User: The target is a DUF4145 domain-containing protein from Pseudomonadota.

Target sequence: MSPDVFIDDFKLTETTEELHAILGRCIIIATRFDNLCDHGSKFIKIRKAREKLSDDEFAALTTSLFDKYPNLNNNINFLPVGQTAQDALHAAREARNEVAHSLSIGMIGCLDIRIDESAFKQQVPSLITRIATGDYLISTIISLLNKEAVPNYTENDYKRKITEE

Starting nanobody, numbered sequentially: QLQLVESGGGLVQAGGSMRLSCAASRNIYVYAMGWHRQAPGKQRELVAKILYRYTRYADSVKGRFTISRDNTKNTVYLQMNSLKVEDTAVYYCAAFEILGDEEYWGQGTQVTVSS

Structure prediction before any mutation:
Amino acid sequence: MSPDVFIDDFKLTETTEELHAILGRCIIIATRFDNLCDHGSKFIKIRKAREKLSDDEFAALTTSLFDKYPNLNNNINFLPVGQTAQDALHAAREARNEVAHSLSIGMIGCLDIRIDESAFKQQVPSLITRIATGDYLISTIISLLNKEAVPNYTENDYKRKITEE
Amino acid sequence: QLQLVESGGGLVQAGGSMRLSCAASRNIYVYAMGWHRQAPGKQRELVAKILYRYTRYADSVKGRFTISRDNTKNTVYLQMNSLKVEDTAVYYCAAFEILGDEEYWGQGTQVTVSS
């Protein structure tokens, strides 16, 4: 990727501002979803370990767990949830991967490839909906694991707040 | 202890439409919901499932059936269009806890599609 092509991709116009805002919101929800899945997986590991380990062993384990790089696929697979919930979380992971891929395409200027802005804008609502569904689901799972009240807003209200609609 | 009550079944001509309802006795936010069916002499099969906006359909009904839910009424729906004689079955509403293994089933409603 040449510097000139990269600078043009970040040049502020009405169109690039809109695209960047959409991508920014997609990145925010994708990052939140990743982090919540990692938190859920570590929560389960820590609960199991606390029952069996001394205070010193527990402290060493928790330090080791939080130093590792997260793997979203493995974090989802580790959750103690039914198959439909597993499938929904993986659908969100696949949508998050599609967002990351679209960002990579926008960064490839040297291949004479440009973002198809119209097609991307048509697909983004679906991607956001899939990721937000997963994010709401993992938030619910964490609340259930903590024996806390499930969030009192609807899934639609949650998605609307994320899309600023 | 979740209770599920199906309604909306009956007799319909091939090519027609029908909507099944499943009323739940408690909040359905924490359940994956679904419809299954069992034709005479056959095993019960998944028709559709829903968890929030995540949906999946059996290949035999894709494009013809739509599952939806109304959380304010604790009700799940199955809209069945372009019905075929092969869709004749007892349709069961099912709920599966998101966390854990608990399953809840309704008593079923008969759907009969005549040629």

Expert: All structures and binding effects here are computed rather than measured.

User: In the first step, does the nanobody lose or gain affinity with p.Val30Tyr and p.Leu51Val?

Expert: It loses a great deal of predicted affinity. In the starting binder, Val30 in CDR1 rests against target Leu144, and Leu51 in CDR2 against target Thr84, Ala85 and Leu137. The variant has no reliable modelled placement, and either replacement could be responsible. The start remains the parent sequence, the best so far, on which the next step builds.

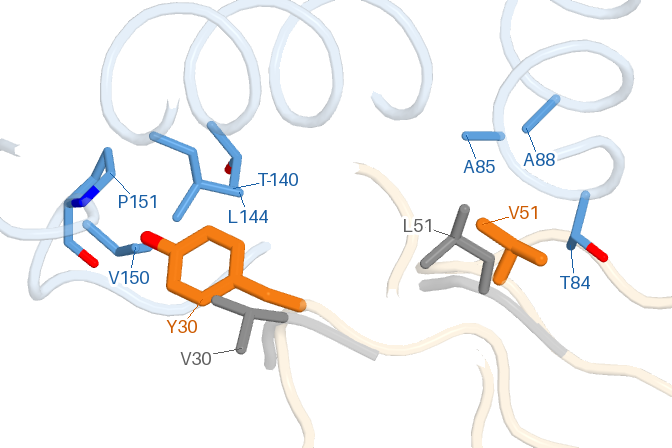
Replacements p.Val30Tyr and p.Leu51Val on the parent's pose near target Thr84, Ala85 and Leu144, with old side chains gray, new ones orange and target residues blue. Throughout, dashed lines are the polar contacts of just the one model drawn; the text follows the consensus of the predictions, so the two can differ.

User: Is binding lower or higher after p.Val30Gly?

Expert: Much lower, by prediction, so Val30 stays. Glycine has no side chain to cover target Leu144. Losing that hydrophobic contact is a plausible cause, though the variant's pose is too uncertain to confirm it.

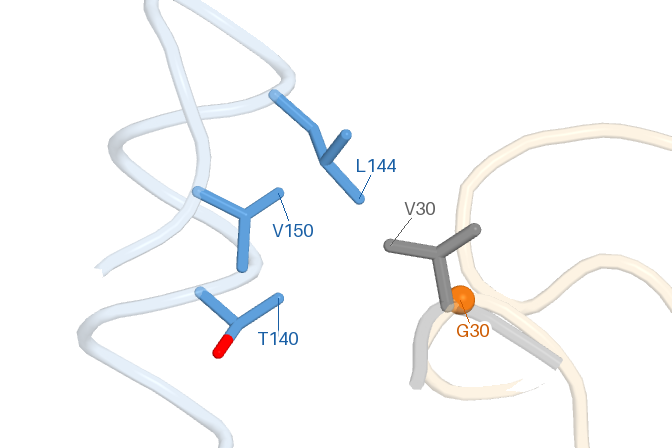
Replacement p.Val30Gly on the parent's pose, near target Thr140, Leu144 and Val150.

User: What's the effect of p.Ala32Leu on binding?

Expert: Strongly negative in the prediction, and it is dropped. The binder's Ala32, in CDR1, sets its methyl group against target Thr84. No convincing complex emerges with leucine, which may be too bulky for that space.

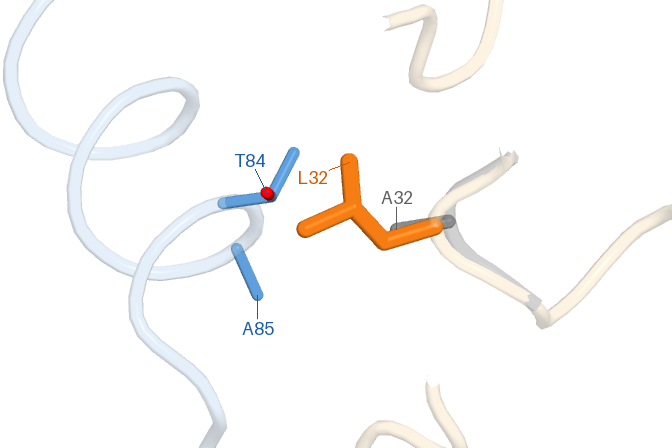
Replacement p.Ala32Leu on the parent's pose, beside target Thr84 and Ala85.

User: Does p.Val30His lose or gain affinity relative to the parent sequence?

Expert: It gains predicted affinity and becomes the parent sequence. Binder position 30 trades target Leu144 for Tyr136 and Val150. The binder's neighbouring Tyr29 also picks up contact with target Thr154 and a hydrogen bond to the backbone of Glu155. Histidine's flat ring appears to suit this aromatic and aliphatic patch, letting more of CDR1 engage.

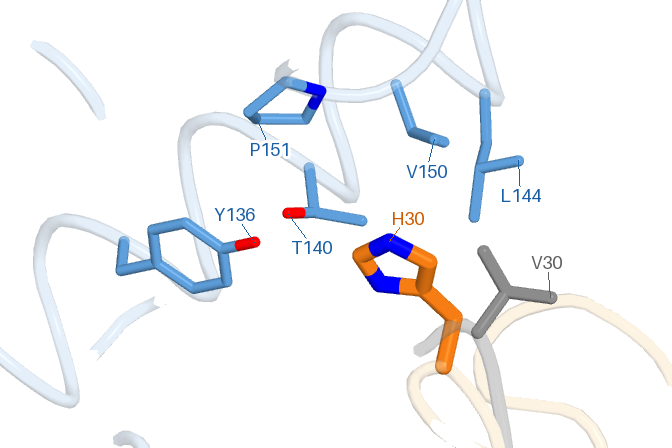
Replacement p.Val30His among target Tyr136, Leu144 and Val150.

User: Is binding lower or higher after p.Ala32Val with p.Arg53Lys?

Expert: Predicted binding is far lower, and neither is kept. In the parent, Ala32 meets target Thr84, while Arg53 in CDR2 forms a salt bridge with target Glu155, hydrogen-bonds to Asn156 and lies near the similarly charged Lys159. Branched valine might crowd the first site, or lysine might miss arginine's polar contacts, but the variant cannot be placed reliably and the two effects cannot be separated.

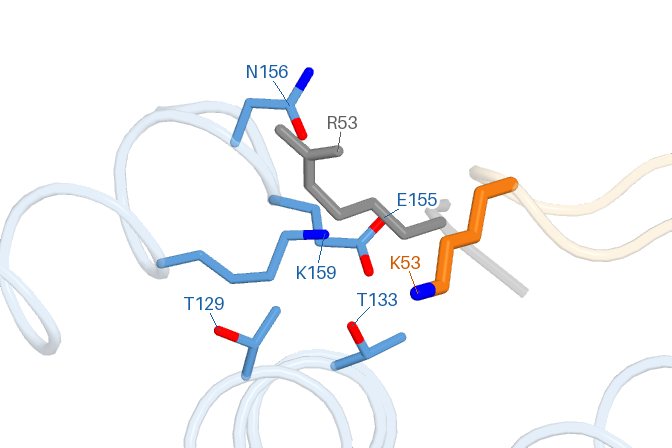
Replacement p.Arg53Lys near target Glu155, Asn156 and Lys159.

User: What does p.Ile98Tyr do to binding?

Expert: The computed effect is sharply negative, so Ile98 stays. This CDR3 residue nestles against target Ile141, Leu137 and Leu144, and its backbone hydrogen-bonds to that of target Gly82. Tyrosine's large ring probably fits poorly there, although its own contacts are unresolved.

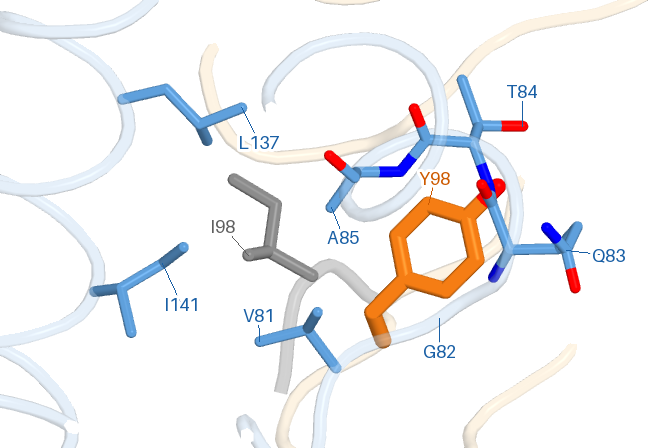
Replacement p.Ile98Tyr on the parent's pose, near target Gly82, Leu137 and Ile141.

User: Is affinity lost or gained with p.Tyr52Arg and p.Tyr54Phe?

Expert: A large loss is predicted, and both are discarded. In the parent's CDR2, Tyr52 lies against target Tyr136, Leu137 and Glu155, and Tyr54 covers target Thr84, Asp87, Ala88 and Ala91. Arginine brings charge to a partly hydrophobic site, while phenylalanine removes a hydroxyl. There is no trustworthy pose, and neither can be blamed alone.

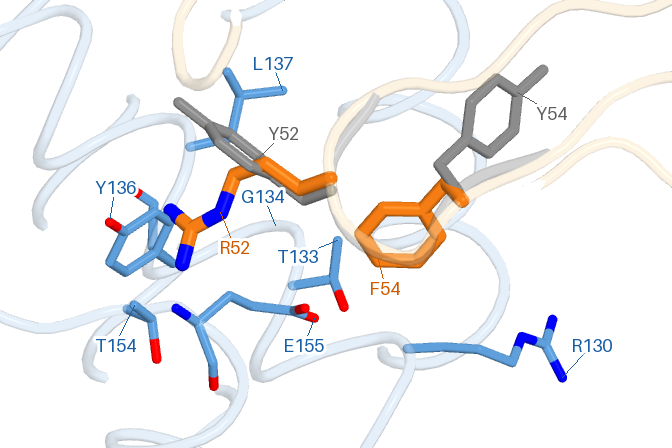
Replacements p.Tyr52Arg and p.Tyr54Phe on the parent's pose, with target Tyr136, Leu137 and Glu155.

User: Is binding lower or higher after p.Ile98Ser?

Expert: Much lower as modelled, leaving the parent unchanged. The binder finds no well-defined position on the target. Small, polar serine presumably cannot replace isoleucine's hydrophobic packing against target Leu137, Ile141 and Leu144.

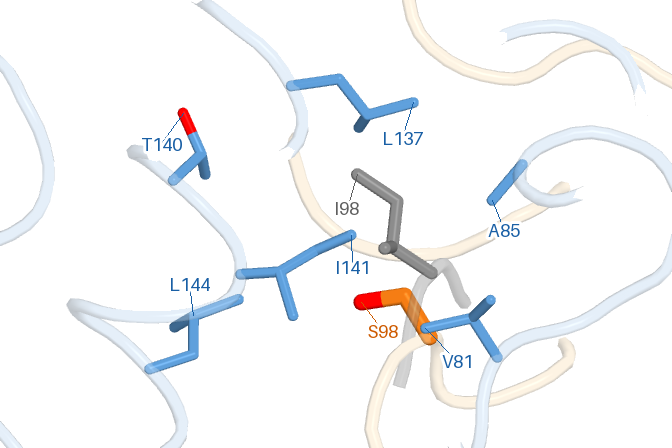
Replacement p.Ile98Ser beside target Leu137, Ile141 and Leu144.

User: What's the effect of p.Arg53Asp with p.Arg56Lys?

Expert: Positive, by prediction, and both enter the parent sequence. The binder's Asp53 forms a salt bridge with target Lys159, where arginine placed like charges together. It also has a backbone hydrogen bond to target Glu155, though it brings negative charge close to that residue and gives up arginine's salt bridge there. Binder Lys56 only grazes target Asp87, while Arg56 has no consistent contact. The contacts point toward position 53, but this step doesn't isolate it.

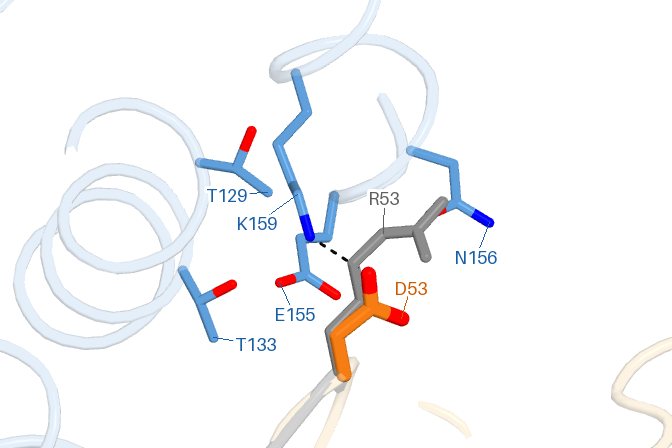
Replacement p.Arg53Asp near target Glu155, Asn156 and Lys159.

User: Does p.His30Gly lose or gain affinity?

Expert: It loses heavily in predicted affinity, so His30 stays. Glycine gives up the packing against target Tyr136 and Val150. Binder Tyr29 shifts to target Val150, losing Thr154 and its hydrogen bond to Glu155, and binder Ile98 loses target Leu144. New contacts, including a salt bridge from framework Arg69 to target Glu155, apparently don't compensate.

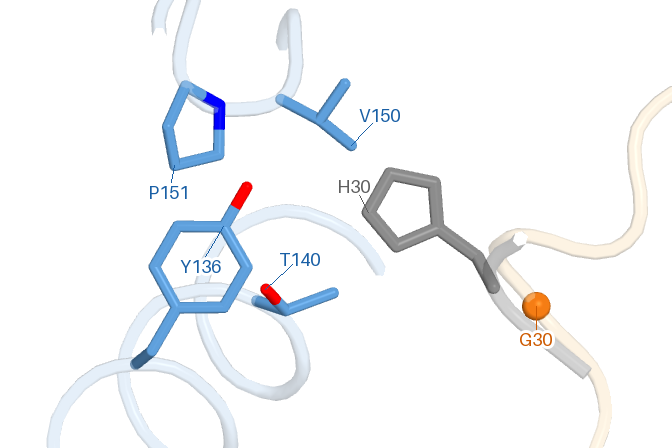
Replacement p.His30Gly beside target Tyr136 and Val150.

User: Is binding lower or higher after p.Tyr29Gly with p.Ile98Pro?

Expert: Far lower in the prediction, and neither carries forward. Glycine removes the binder ring that lies against target Tyr136 and Thr154. Proline constrains the backbone and lacks an amide hydrogen, so it could disturb CDR3's pairing with target Gly82. Either might matter, and no dependable complex is available to inspect.

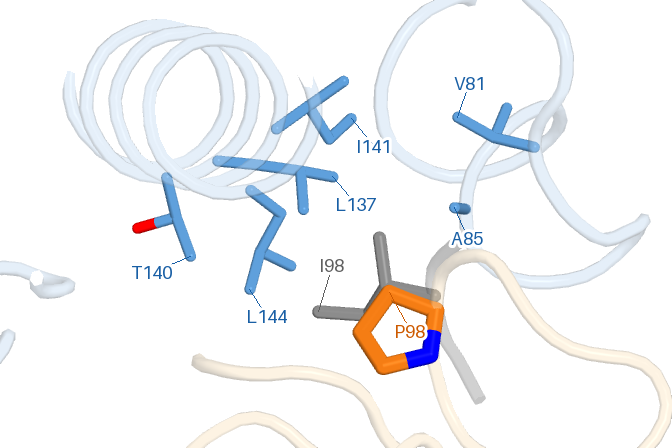
Replacement p.Ile98Pro near target Leu137, Ile141 and Leu144.

User: What's the predicted effect of p.Asp53Glu?

Expert: Neutral. The parent sequence keeps Asp53. Glutamate retains the packing and backbone hydrogen bond with target Glu155, along with the closeness of like charges, but lacks the salt bridge to target Lys159. That suggests the bridge contributes little overall.

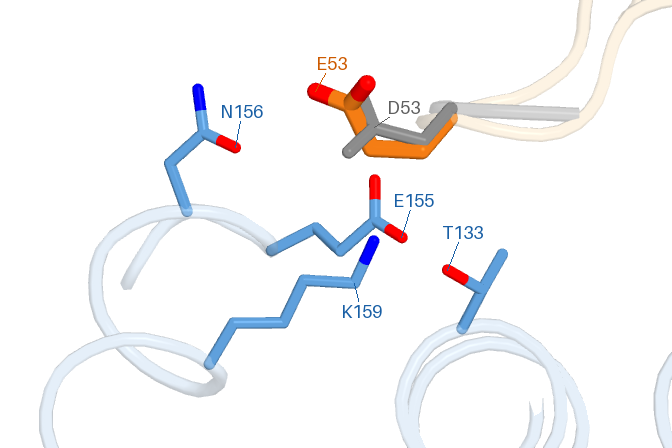
Replacement p.Asp53Glu near target Glu155 and Lys159.

User: Does p.Tyr54Thr lose or gain affinity?

Expert: It is predicted to lose a lot, and is set aside. The binder's tyrosine spans target Thr84, Asp87, Ala88 and Ala91 along one face of a helix, whereas threonine reaches only Ala88. The ring's broad coverage seems to be what matters.

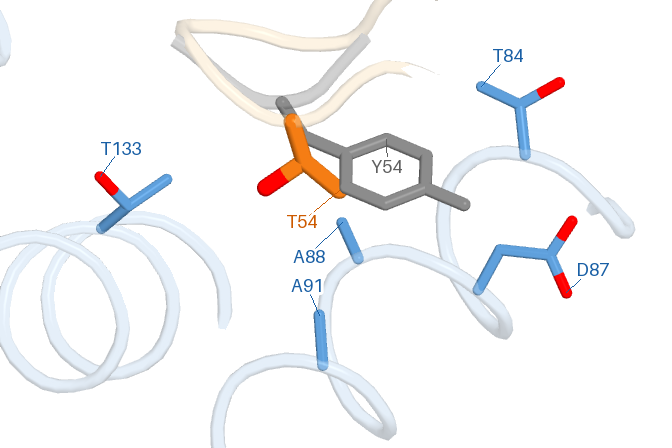
Replacement p.Tyr54Thr with target Thr84, Asp87, Ala88 and Ala91.

User: Is binding lower or higher after p.Leu51Asp?

Expert: Computed binding is much lower, so Leu51 stays. Leucine sits on a largely nonpolar surface formed by target Thr84, Ala85 and Leu137. Burying a carboxylate there would probably cost its hydration with no charged partner in return, though the variant's placement is uncertain.

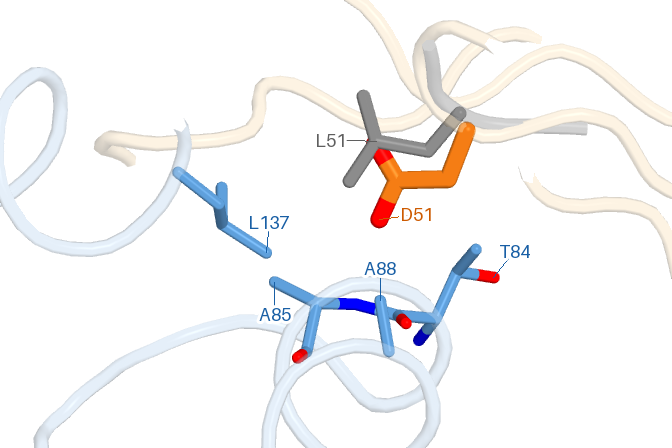
Replacement p.Leu51Asp on the parent's pose, near target Thr84, Ala85 and Leu137.

User: What's the effect of p.Asp53Gly?

Expert: Positive as predicted, and Gly53 joins the parent sequence. It keeps the backbone hydrogen bond to target Glu155 while losing the packing there and the salt bridge to target Lys159. Removing negative charge beside Glu155 may outweigh those losses, and glycine's flexibility may ease the loop's shape. This fits the glutamate step, where the bridge looks dispensable.

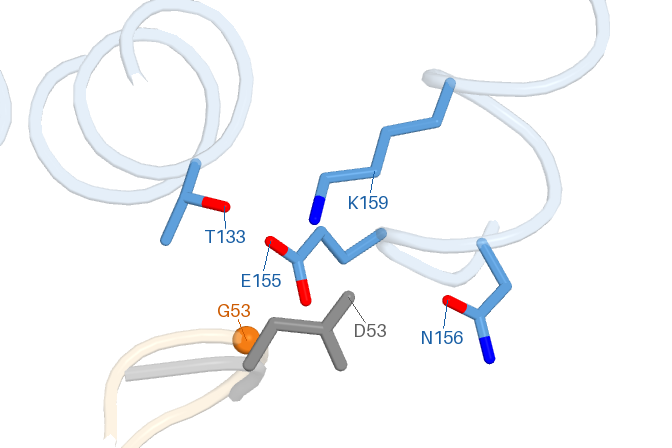
Replacement p.Asp53Gly near target Glu155 and Lys159.

User: Is affinity lost or gained with p.Ile98Thr?

Expert: Lost, according to the prediction, so Ile98 stays. Threonine preserves the backbone hydrogen bond with target Gly82 and contact with Ile141, but no longer reaches Leu137 or Leu144. It branches like isoleucine, yet is probably too short and polar to cover the patch.

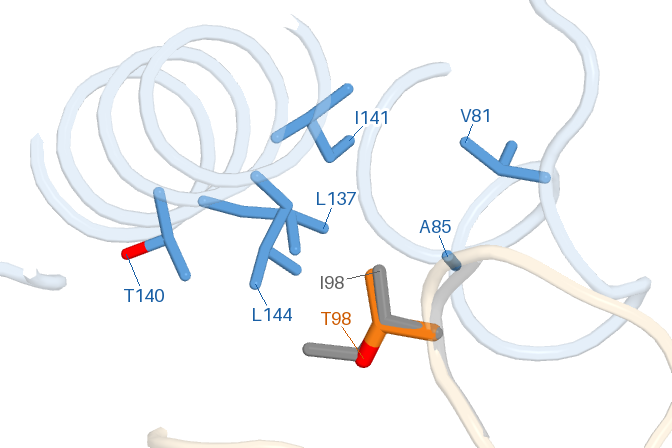
Replacement p.Ile98Thr beside target Leu137, Ile141 and Leu144.

User: Is binding lower or higher after p.Ala32Asn with p.Gly100Tyr?

Expert: Predicted binding is lower, and neither is kept. Binder Asn32 still meets target Thr84. In CDR3, Gly100 brushes target Pro80 and Gly82, whereas Tyr100 brushes only Pro80, and the binder's adjacent Leu99 loses its packing on that proline. This may contribute, but the contacts don't show which replacement is responsible.

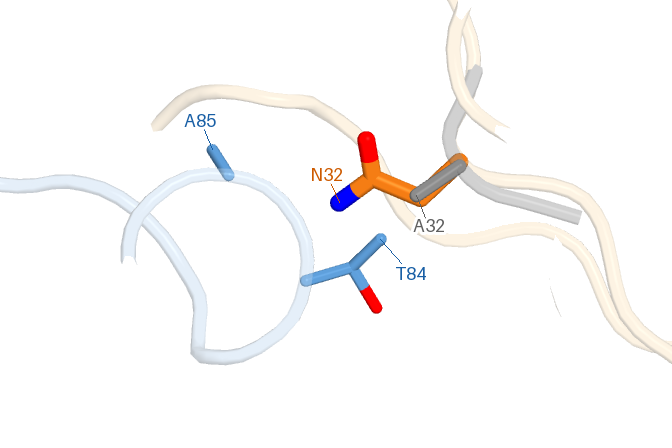
Replacement p.Ala32Asn beside target Thr84 and Ala85.

User: Which design ranks highest overall?

Expert: The one carrying p.Val30His, p.Arg53Gly and p.Arg56Lys relative to the start. Its predicted binding is far better than the start's, with moderate confidence in the modelled interface.

Its sequence: QLQLVESGGGLVQAGGSMRLSCAASRNIYHYAMGWHRQAPGKQRELVAKILYGYTKYADSVKGRFTISRDNTKNTVYLQMNSLKVEDTAVYYCAAFEILGDEEYWGQGTQVTVSS

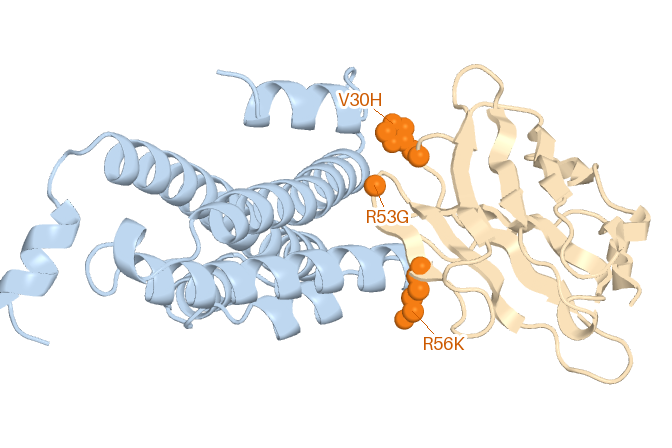
The whole final complex, with the target pale blue, the binder pale orange and side chains that differ from the start as orange spheres.

User: What does this target want from a binder?

Expert: The predictions favor hydrophobic and aromatic coverage of its helices. In CDR3, that means aliphatic Ile98 against target Leu137, Ile141 and Leu144, with its backbone paired to Gly82. In CDR2, it means nonpolar Leu51 and the broad ring of Tyr54 around target Thr84. In CDR1, His30 is favored against target Tyr136 and Val150, and alanine is the safest choice at position 32. Binder position 53 does best as glycine, keeping a backbone hydrogen bond without adding charge near target Glu155 and Lys159.

The binder's Tyr29, Tyr52 and Leu99 add packing, and its Lys49 forms a salt bridge with target Asp87, but no step isolates their contributions or that of Lys56.

The predictions argue against glycine at binder position 30, leucine's bulk at 32, negative charge at 51, a short side chain at 54, and either a small polar residue or a large ring at 98.